Student: The target is an OmpA-like domain-containing protein from Alphaproteobacteria.

Target sequence: MFFNWDRSDITPEAASVLNNAISAYQNCGNASVMLAGYTDRSGTVQYNLGLAARRNASVRQYMTGRGIPDARISSEAFGEANPRVPTADGVRELQNRRVEITYGPGSGM

Starting minibinder: MTEQDYLKQMARVVSNSNGSTRSLEEAARLGRKALALVPKSEVRARRELRPLIRDFARAFRDNPDYDRIIAEALQ

Here is the predicted structure of the unmutated complex.
């Protein structure tokens, strides 16, 4: 799911993706949920670490507000590491401004 | 422990945050520890680090204790 530049709020497009993910979780039972937060390279490494953490927090709050138990969600912020689309430093890239959602063991997925 | 190690720990607290005052206090404590590792003689580095720590904690801005706890950590 993707974010606007320098933003951590959930967009309507991201909300649609999250609603589908929440429905899939409810069908899979008590799976664990893993959140991996990322940024593009348009800020410093340290700033982007914080932004990725805030993106994870937004997604976590969205999911818990819709019935996913807080205890089932794990999060890690990677900042600008592991870009989906490699870029030069300072370059904005929508595909890198993301939170990746992975279901753990028992999810069937 | 390095300044970066404390910032990574702070990011982990923020990522897993439910917005509680306890989580905010833990994040603030880690931010203060990162700031304490930068020598006072490095005035520019400390001046740049304080707003960075505030940005890390911005997920807690709706917590009623946010302003007090962050201000105390960064003094």
């Amino acid at each position: 799911m993707f974010f606007n530049w320098d933003r951590s709020d959930i967009t309507p497009e991201a909300a649609s993706v999250l609603n589908n993910a929440i429905s899939a979780y409810q069908n899979c039972g008590n799976a664990s949920v893993m959140l991996a937060g990322y940024t593009d390279r348009s800020g410093t490494v340290q700033y982007n670490l914080g932004l990725a953490a805030r993106r994870n927090a937004s997604v976590r709050q969205y999911m818990t507000g819709r019935g996913i138990p807080d205890a089932r969600i794990s999060s890690e912020a990677f900042g600008e590491a592991n870009p989906r689309v490699p870029t030069a430093d300072g370059v904005r890239e929508l595909q890198n401004r993301r939170v990746e959602i992975t279901y753990g063991p028992g999810s069937g997925m | 422990m390095t300044e970066q190690d404390y910032l990574k720990q702070m990011a982990r607290v923020v990522s897993n945050s439910n917005g509680s005052t306890r989580s905010l206090e833990e994040a603030a404590r880690l931010g203060r520890k990162a700031l304490a590792l930068v020598p006072k003689s490095e005035v520019r580095a400390r001046r740049e680090l304080r707003p960075l720590i505030r940005d890390f904690a911005r997920a807690f801005r709706d917590n009623p204790d946010y302003d007090r706890i962050i201000a105390e950590a960064l003094q």

All structures and outcomes here are computed, not measured.

Predict how A11Q with L52R affects complex formation. Binder Ala11, in helix 1, rests on target Leu49, and binder Leu52, in helix 3, on target Gln46 and Tyr47.

Tutor: Complex formation is predicted to be strongly disfavoured, with no reliable binding arrangement. Longer, polar side chains may disrupt these close contacts, though either substitution could be responsible. The starting design remains the reference.

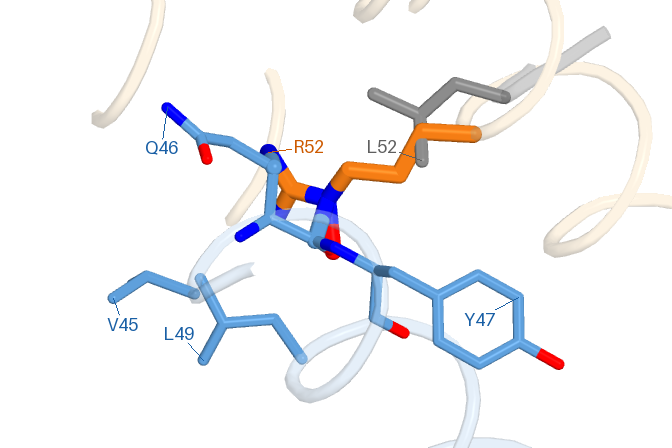
Binder L52R near target Gln46, Tyr47 and Leu49, with the old side chain gray, the new one orange and target residues blue. These views use one predicted model apiece and draw its polar contacts as dashes; only those that persist from model to model count as bonds in the text.

Student: Is Q4G with L52F predicted to bind more strongly or more weakly? Binder Gln4, in helix 1, grazes target Gln46, which binder Leu52 also contacts.

Tutor: Much more weakly, and the model cannot place it with confidence. Glycine may loosen the helix, or phenylalanine's rigid ring may fit poorly where leucine sits.

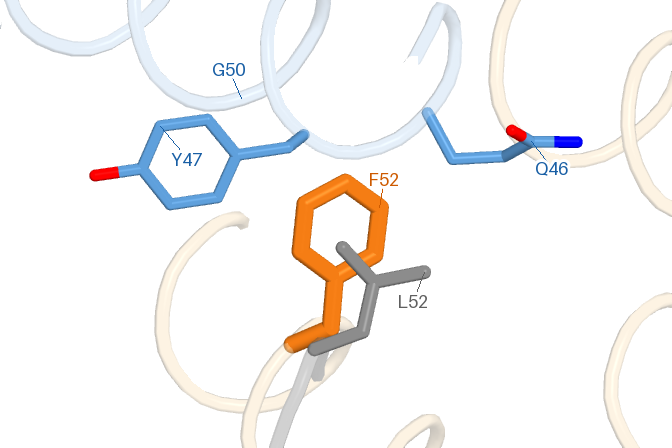
Binder L52F beside target Gln46, Tyr47 and Gly50.

Student: Consider L7V with R58E. Binder Leu7, in helix 1, meets target Gln46, while binder Arg58, in helix 3, lies against the like-charged target Arg54. Is predicted binding raised, lowered or preserved?

Tutor: Sharply lowered, with no dependable complex. Glutamate might be expected to attract target Arg54, so charge alone does not explain this. Lost packing at either position could.

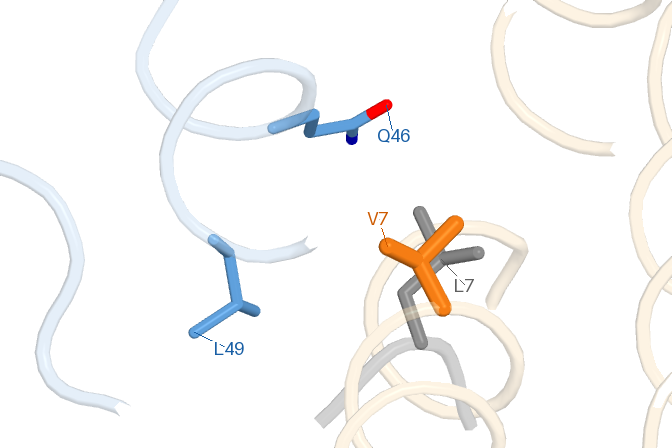
Binder L7V near target Gln46 and Leu49.

Student: Is A59N deleterious to predicted binding? Binder Ala59, in the loop after helix 3, only brushes target Arg54 and Ala57.

Tutor: No, it is predicted to be advantageous, and this mutant becomes the reference. Asn59 lies against target Arg54 and hydrogen-bonds to its backbone, which probably explains the gain. Elsewhere, binder Asn16 gains packing against target Arg60, while binder Ser15 loses its packing against target Ser75.

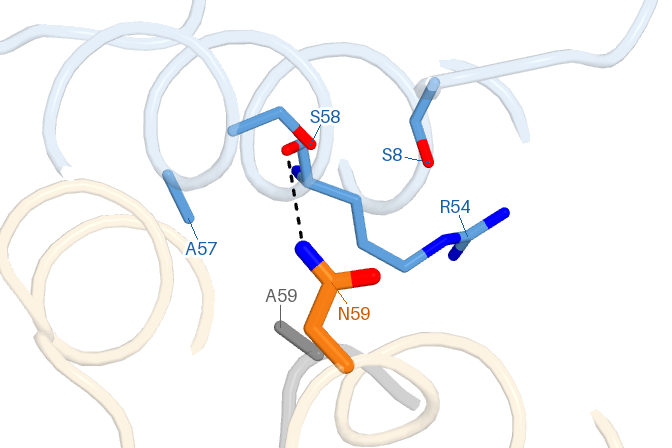
Binder A59N among target Ser8, Arg54, Ala57 and Ser58.

Student: What is predicted for complex formation with N18Q and R58W? Binder Asn18, in a loop, skims target Gln61, and binder Arg58 still adjoins target Arg54.

Tutor: It is predicted to be heavily disfavoured, with no trustworthy placement. Removing the like charge again brings no rescue. Arginine's flexible stem may supply useful packing, but neither mutant isolates position 58.

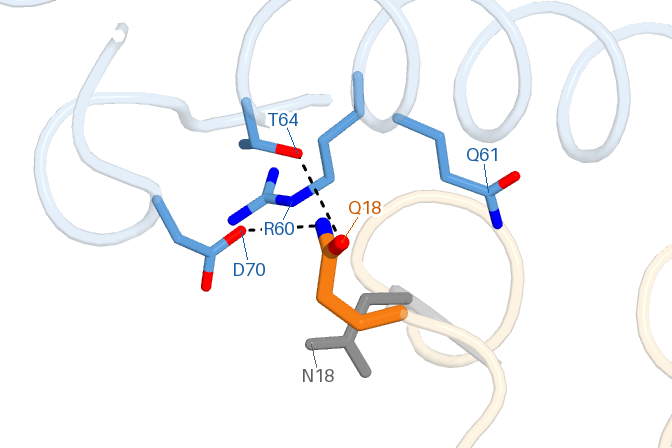
Binder N18Q near target Arg60, Gln61, Thr64 and Asp70.

Student: Do S15Y, N16L and F56K make a stronger or weaker predicted binder? In binder helix 1, Ser15 touches target Ala53 and hydrogen-bonds to target Asn56, while Asn16 hydrogen-bonds to target Arg60 and the target's Ser75 backbone. Binder Phe56, in helix 3, covers target Leu49 and Gly50.

Tutor: A far weaker one, with no credible modelled complex. The substitutions remove compact hydrogen-bonding groups and put a charge against a nonpolar patch, and any of them could account for the loss.

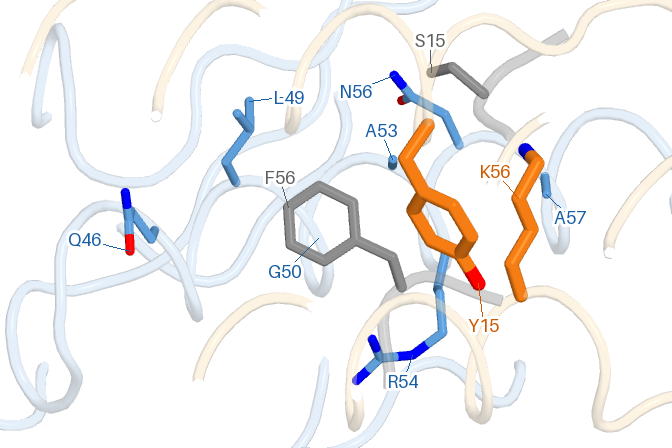
Binder S15Y and F56K overlaid on the earlier pose, near target Leu49, Gly50, Ala53 and Asn56.

Student: Take K8F, V14M and S15K, all in binder helix 1. Lys8 grazes target Leu49, Val14 sits on target Ala53 and Arg54, and Ser15 bonds to target Asn56. Does predicted binding rise, fall or hold?

Tutor: It falls steeply, leaving the binder's position uncertain. Longer side chains at 14 and 15 may crowd the target helix around Ala53, although the effects cannot be separated.

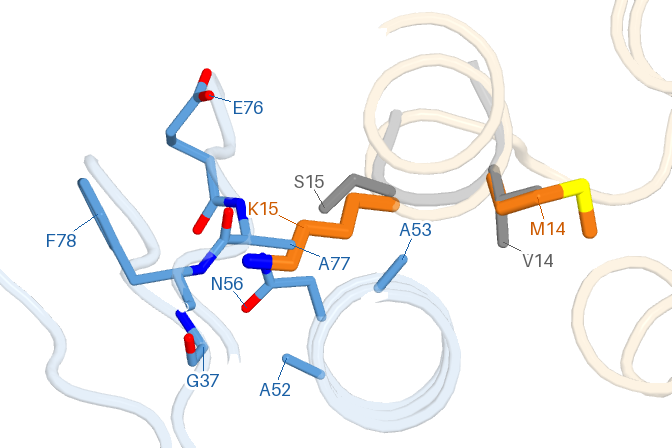
Binder S15K and V14M overlaid on the earlier pose, near target Ala53, Asn56, Glu76 and Ala77.

Student: Is Q4H deleterious? In the reference, binder Gln4 hydrogen-bonds to target Gln46.

Tutor: No, it is predicted to be about neutral, and the reference keeps Gln4. His4 makes only glancing contact with target Val45, Gln46 and Leu49. Binder Lys8 settles against target Leu49, while binder Asn16 loses its packing against target Arg60. The hydrogen bond from position 4 appears dispensable.

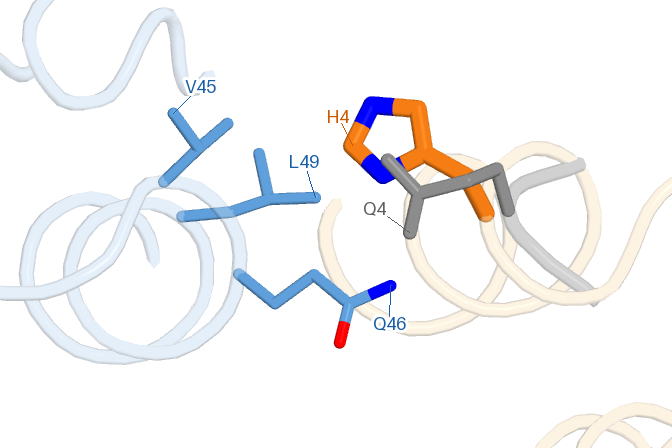
Binder Q4H beside target Val45, Gln46 and Leu49.

Student: Predict the effect of S15D, V43L and L52F on complex formation. Binder Ser15 meets target Ala53 and Asn56, and binder Leu52 meets target Gln46 and Tyr47. Binder Val43, in helix 3, has no consistent target contact.

Tutor: It is predicted to be greatly disfavoured, with no reliable arrangement. Aspartate may be costly to bury, and L52F has appeared in another losing mutant, but neither is tested alone.

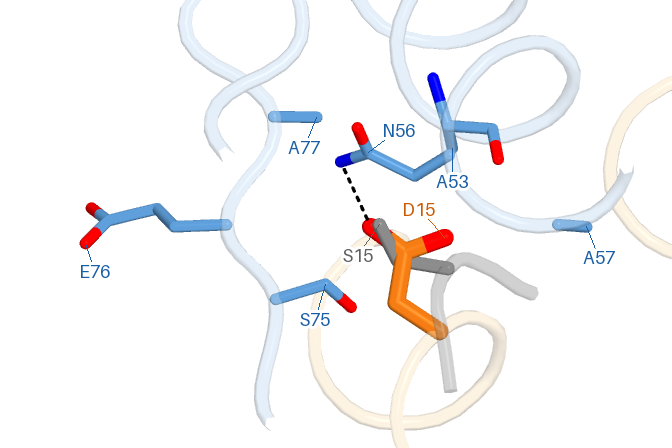
Binder S15D among target Ala53, Asn56, Ser75 and Glu76.

Student: Which describes E3D with F56Y, a stronger predicted binder or a weaker one? Binder Glu3, in helix 1, brushes target Gln46, and binder Phe56 covers target Leu49 and Gly50.

Tutor: A stronger one in the model, so both substitutions join Asn59 in the reference. Tyr56 lies against target Gln46 and Gly50 and hydrogen-bonds to the Gln46 backbone, while Asp3 makes no lasting contact. Binder Lys8 gains packing on target Leu49, and binder Asn59 a hydrogen bond to target Ser58. Target Gln46 loses its bond to binder Gln4 and its packing with binder Leu7, and target Arg60 its packing with binder Asn16. The tyrosine hydroxyl plausibly helps, but the gain belongs to the pair.

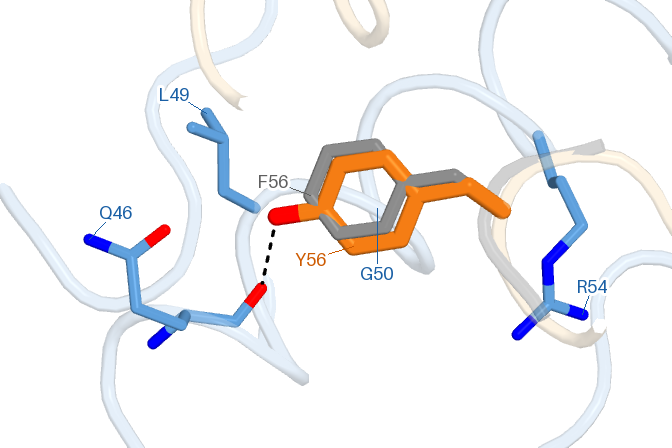
Binder F56Y beside target Gln46, Leu49 and Gly50.

Student: Consider R12K, S15T and L52I. Binder Arg12, in helix 1, has no stable target contact. Binder Ser15 now also makes a backbone hydrogen bond to target Ser75, and binder Leu52 still meets target Gln46 and Tyr47. Is predicted binding raised, lowered or preserved?

Tutor: Greatly lowered, with no convincing complex. The changes look conservative, but threonine and isoleucine branch near the backbone, which may suit these helices poorly. Losing Arg12 could also matter.

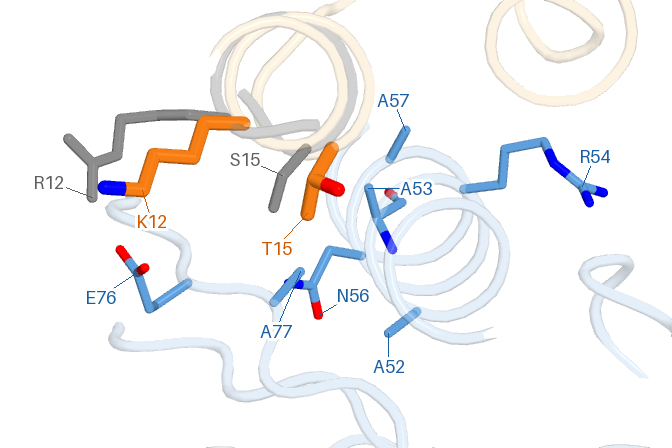
Binder S15T and R12K overlaid on the earlier pose, near target Ala53, Asn56 and Glu76.

Student: Is D55H deleterious? Binder Asp55, in helix 3, rests on target Tyr47 and makes a backbone hydrogen bond to target Arg54.

Tutor: Yes, it is predicted to be severely deleterious, and no clear binding mode emerges. The ring may not fit among its present neighbours, leaving nothing to offset the loss of a negative charge near target Arg54.

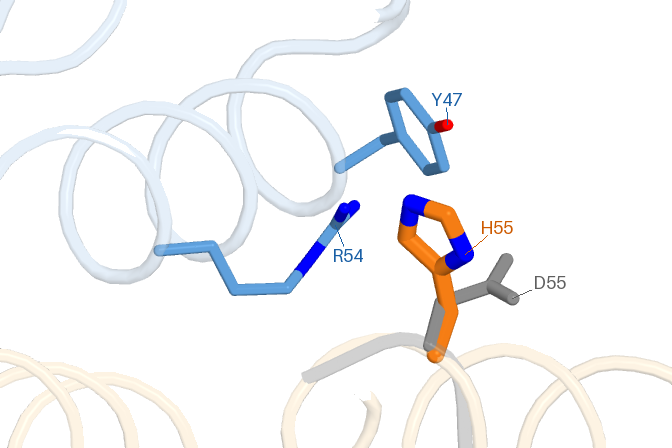
Binder D55H overlaid on the earlier pose, beside target Tyr47 and Arg54.

Student: How is S15A alone expected to affect complex formation? Binder Ser15 contacts target Ala53, Asn56 and Ser75.

Tutor: It is predicted to be strongly disfavoured, without a dependable placement. Alanine suits helices and adds no bulk, so the missing hydroxyl and its bond to target Asn56 are the likely cause. Threonine keeps a hydroxyl, but may misplace it or suffer from its companion substitutions.

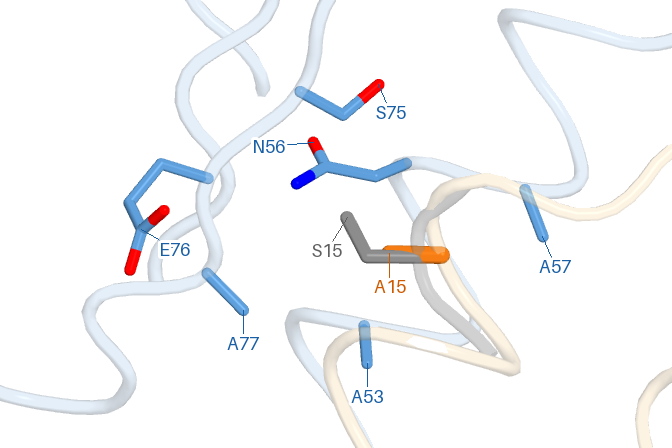
Binder S15A overlaid on the earlier pose, near target Ala53, Asn56 and Ser75.

Student: Is the R12I mutant predicted to be stronger or weaker than the reference? Binder Arg12 has no persistent partner on the target.

Tutor: Far weaker, with no well-defined complex in the model. The contacts do not explain this result.

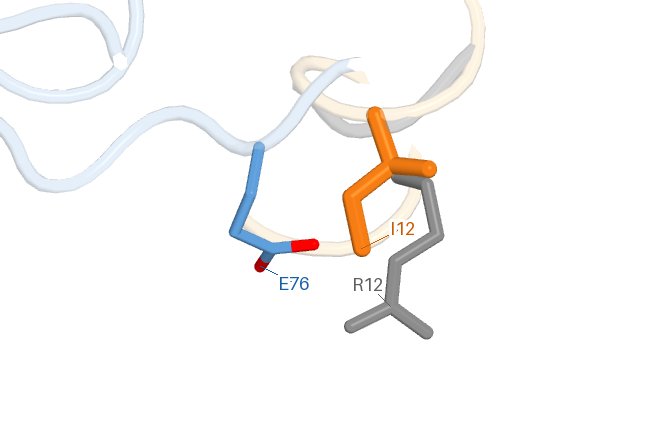
Binder R12I overlaid on the earlier pose, near target Glu76.

Student: Do D55H, Y56F and N59S together raise, lower or preserve predicted binding? Binder Asp55 contacts target Tyr47 and Arg54, binder Tyr56 bonds to the target's Gln46 backbone, and binder Asn59 bonds to target Ser8, Ser58 and the Arg54 backbone.

Tutor: They raise it greatly in the model, making this mutant the reference. His55 nestles against target Tyr47, Gly50, Leu51 and Arg54, hydrogen-bonding to Arg54 and to the backbones of Tyr47 and Leu51. Phe56 returns to target Leu49 and Gly50, while Ser59 only skims target Arg54 and Ala57. Since D55H alone fares so badly, histidine's effect appears to depend on its neighbours. Smaller side chains at 56, 59 or both may let it settle in.

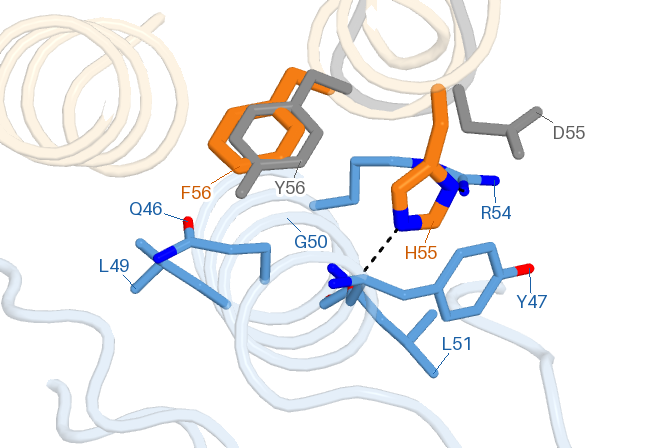
Binder D55H and Y56F against target Tyr47, Leu49, Gly50, Leu51 and Arg54.

Student: Is Q4F with S17Q deleterious? Binder Gln4 lightly touches target Gln46, and binder Ser17, in a loop, grazes target Ala57, Arg60 and Gln61.

Tutor: Yes, a large loss is predicted, with no reliable placement, so the reference stands. Added bulk at the rim may interfere, but such faint contacts explain little.

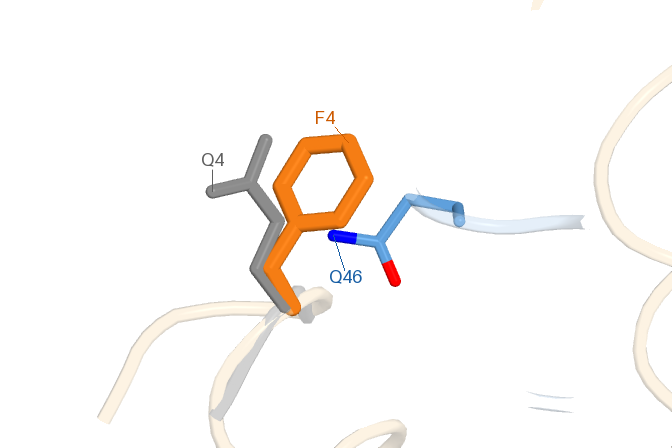
Binder Q4F overlaid on the earlier pose, beside target Gln46.

Student: Which design is best overall?

Tutor: The one differing from the start by E3D, D55H and A59S. It is predicted to bind far better, with a confidently modelled interface.

Final sequence: MTDQDYLKQMARVVSNSNGSTRSLEEAARLGRKALALVPKSEVRARRELRPLIRHFARSFRDNPDYDRIIAEALQ

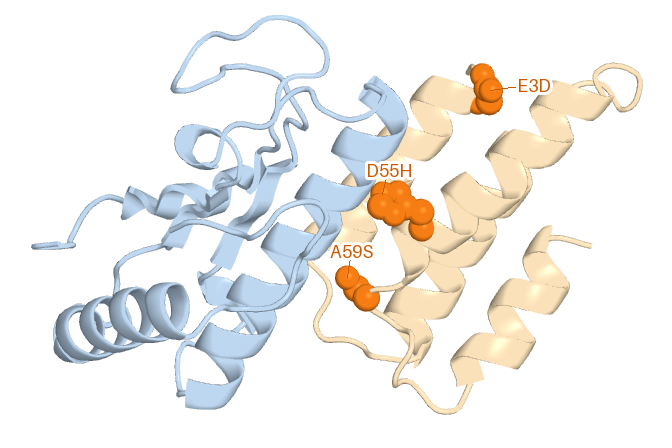
The whole final complex, with the target pale blue, the binder pale orange and side chains that differ from the start as orange spheres.

Student: What does this target want from a binder?

Tutor: In binder helix 1, the predictions favour compact nonpolar residues, Ala11 and Val14, against target Leu49, Ala53 and Arg54. Beside them they favour small hydrogen-bonding residues: binder Ser15 for target Asn56, and binder Asn16 for target Arg60 and Ser75. Of these positions, only 15 is tested alone.

In binder helix 3, they favour Leu52 on target Gln46 and Tyr47, an aromatic ring at 56 over target Gly50, and His55 between target Tyr47 and Arg54. That histidine succeeds here only alongside binder Phe56 and Ser59.

The predictions argue against replacing binder Ser15 or Arg12. More tentatively, since those substitutions come in groups, they discourage replacing binder Leu52 or Arg58, or adding bulk or charge where the small residues of helix 1 meet the target.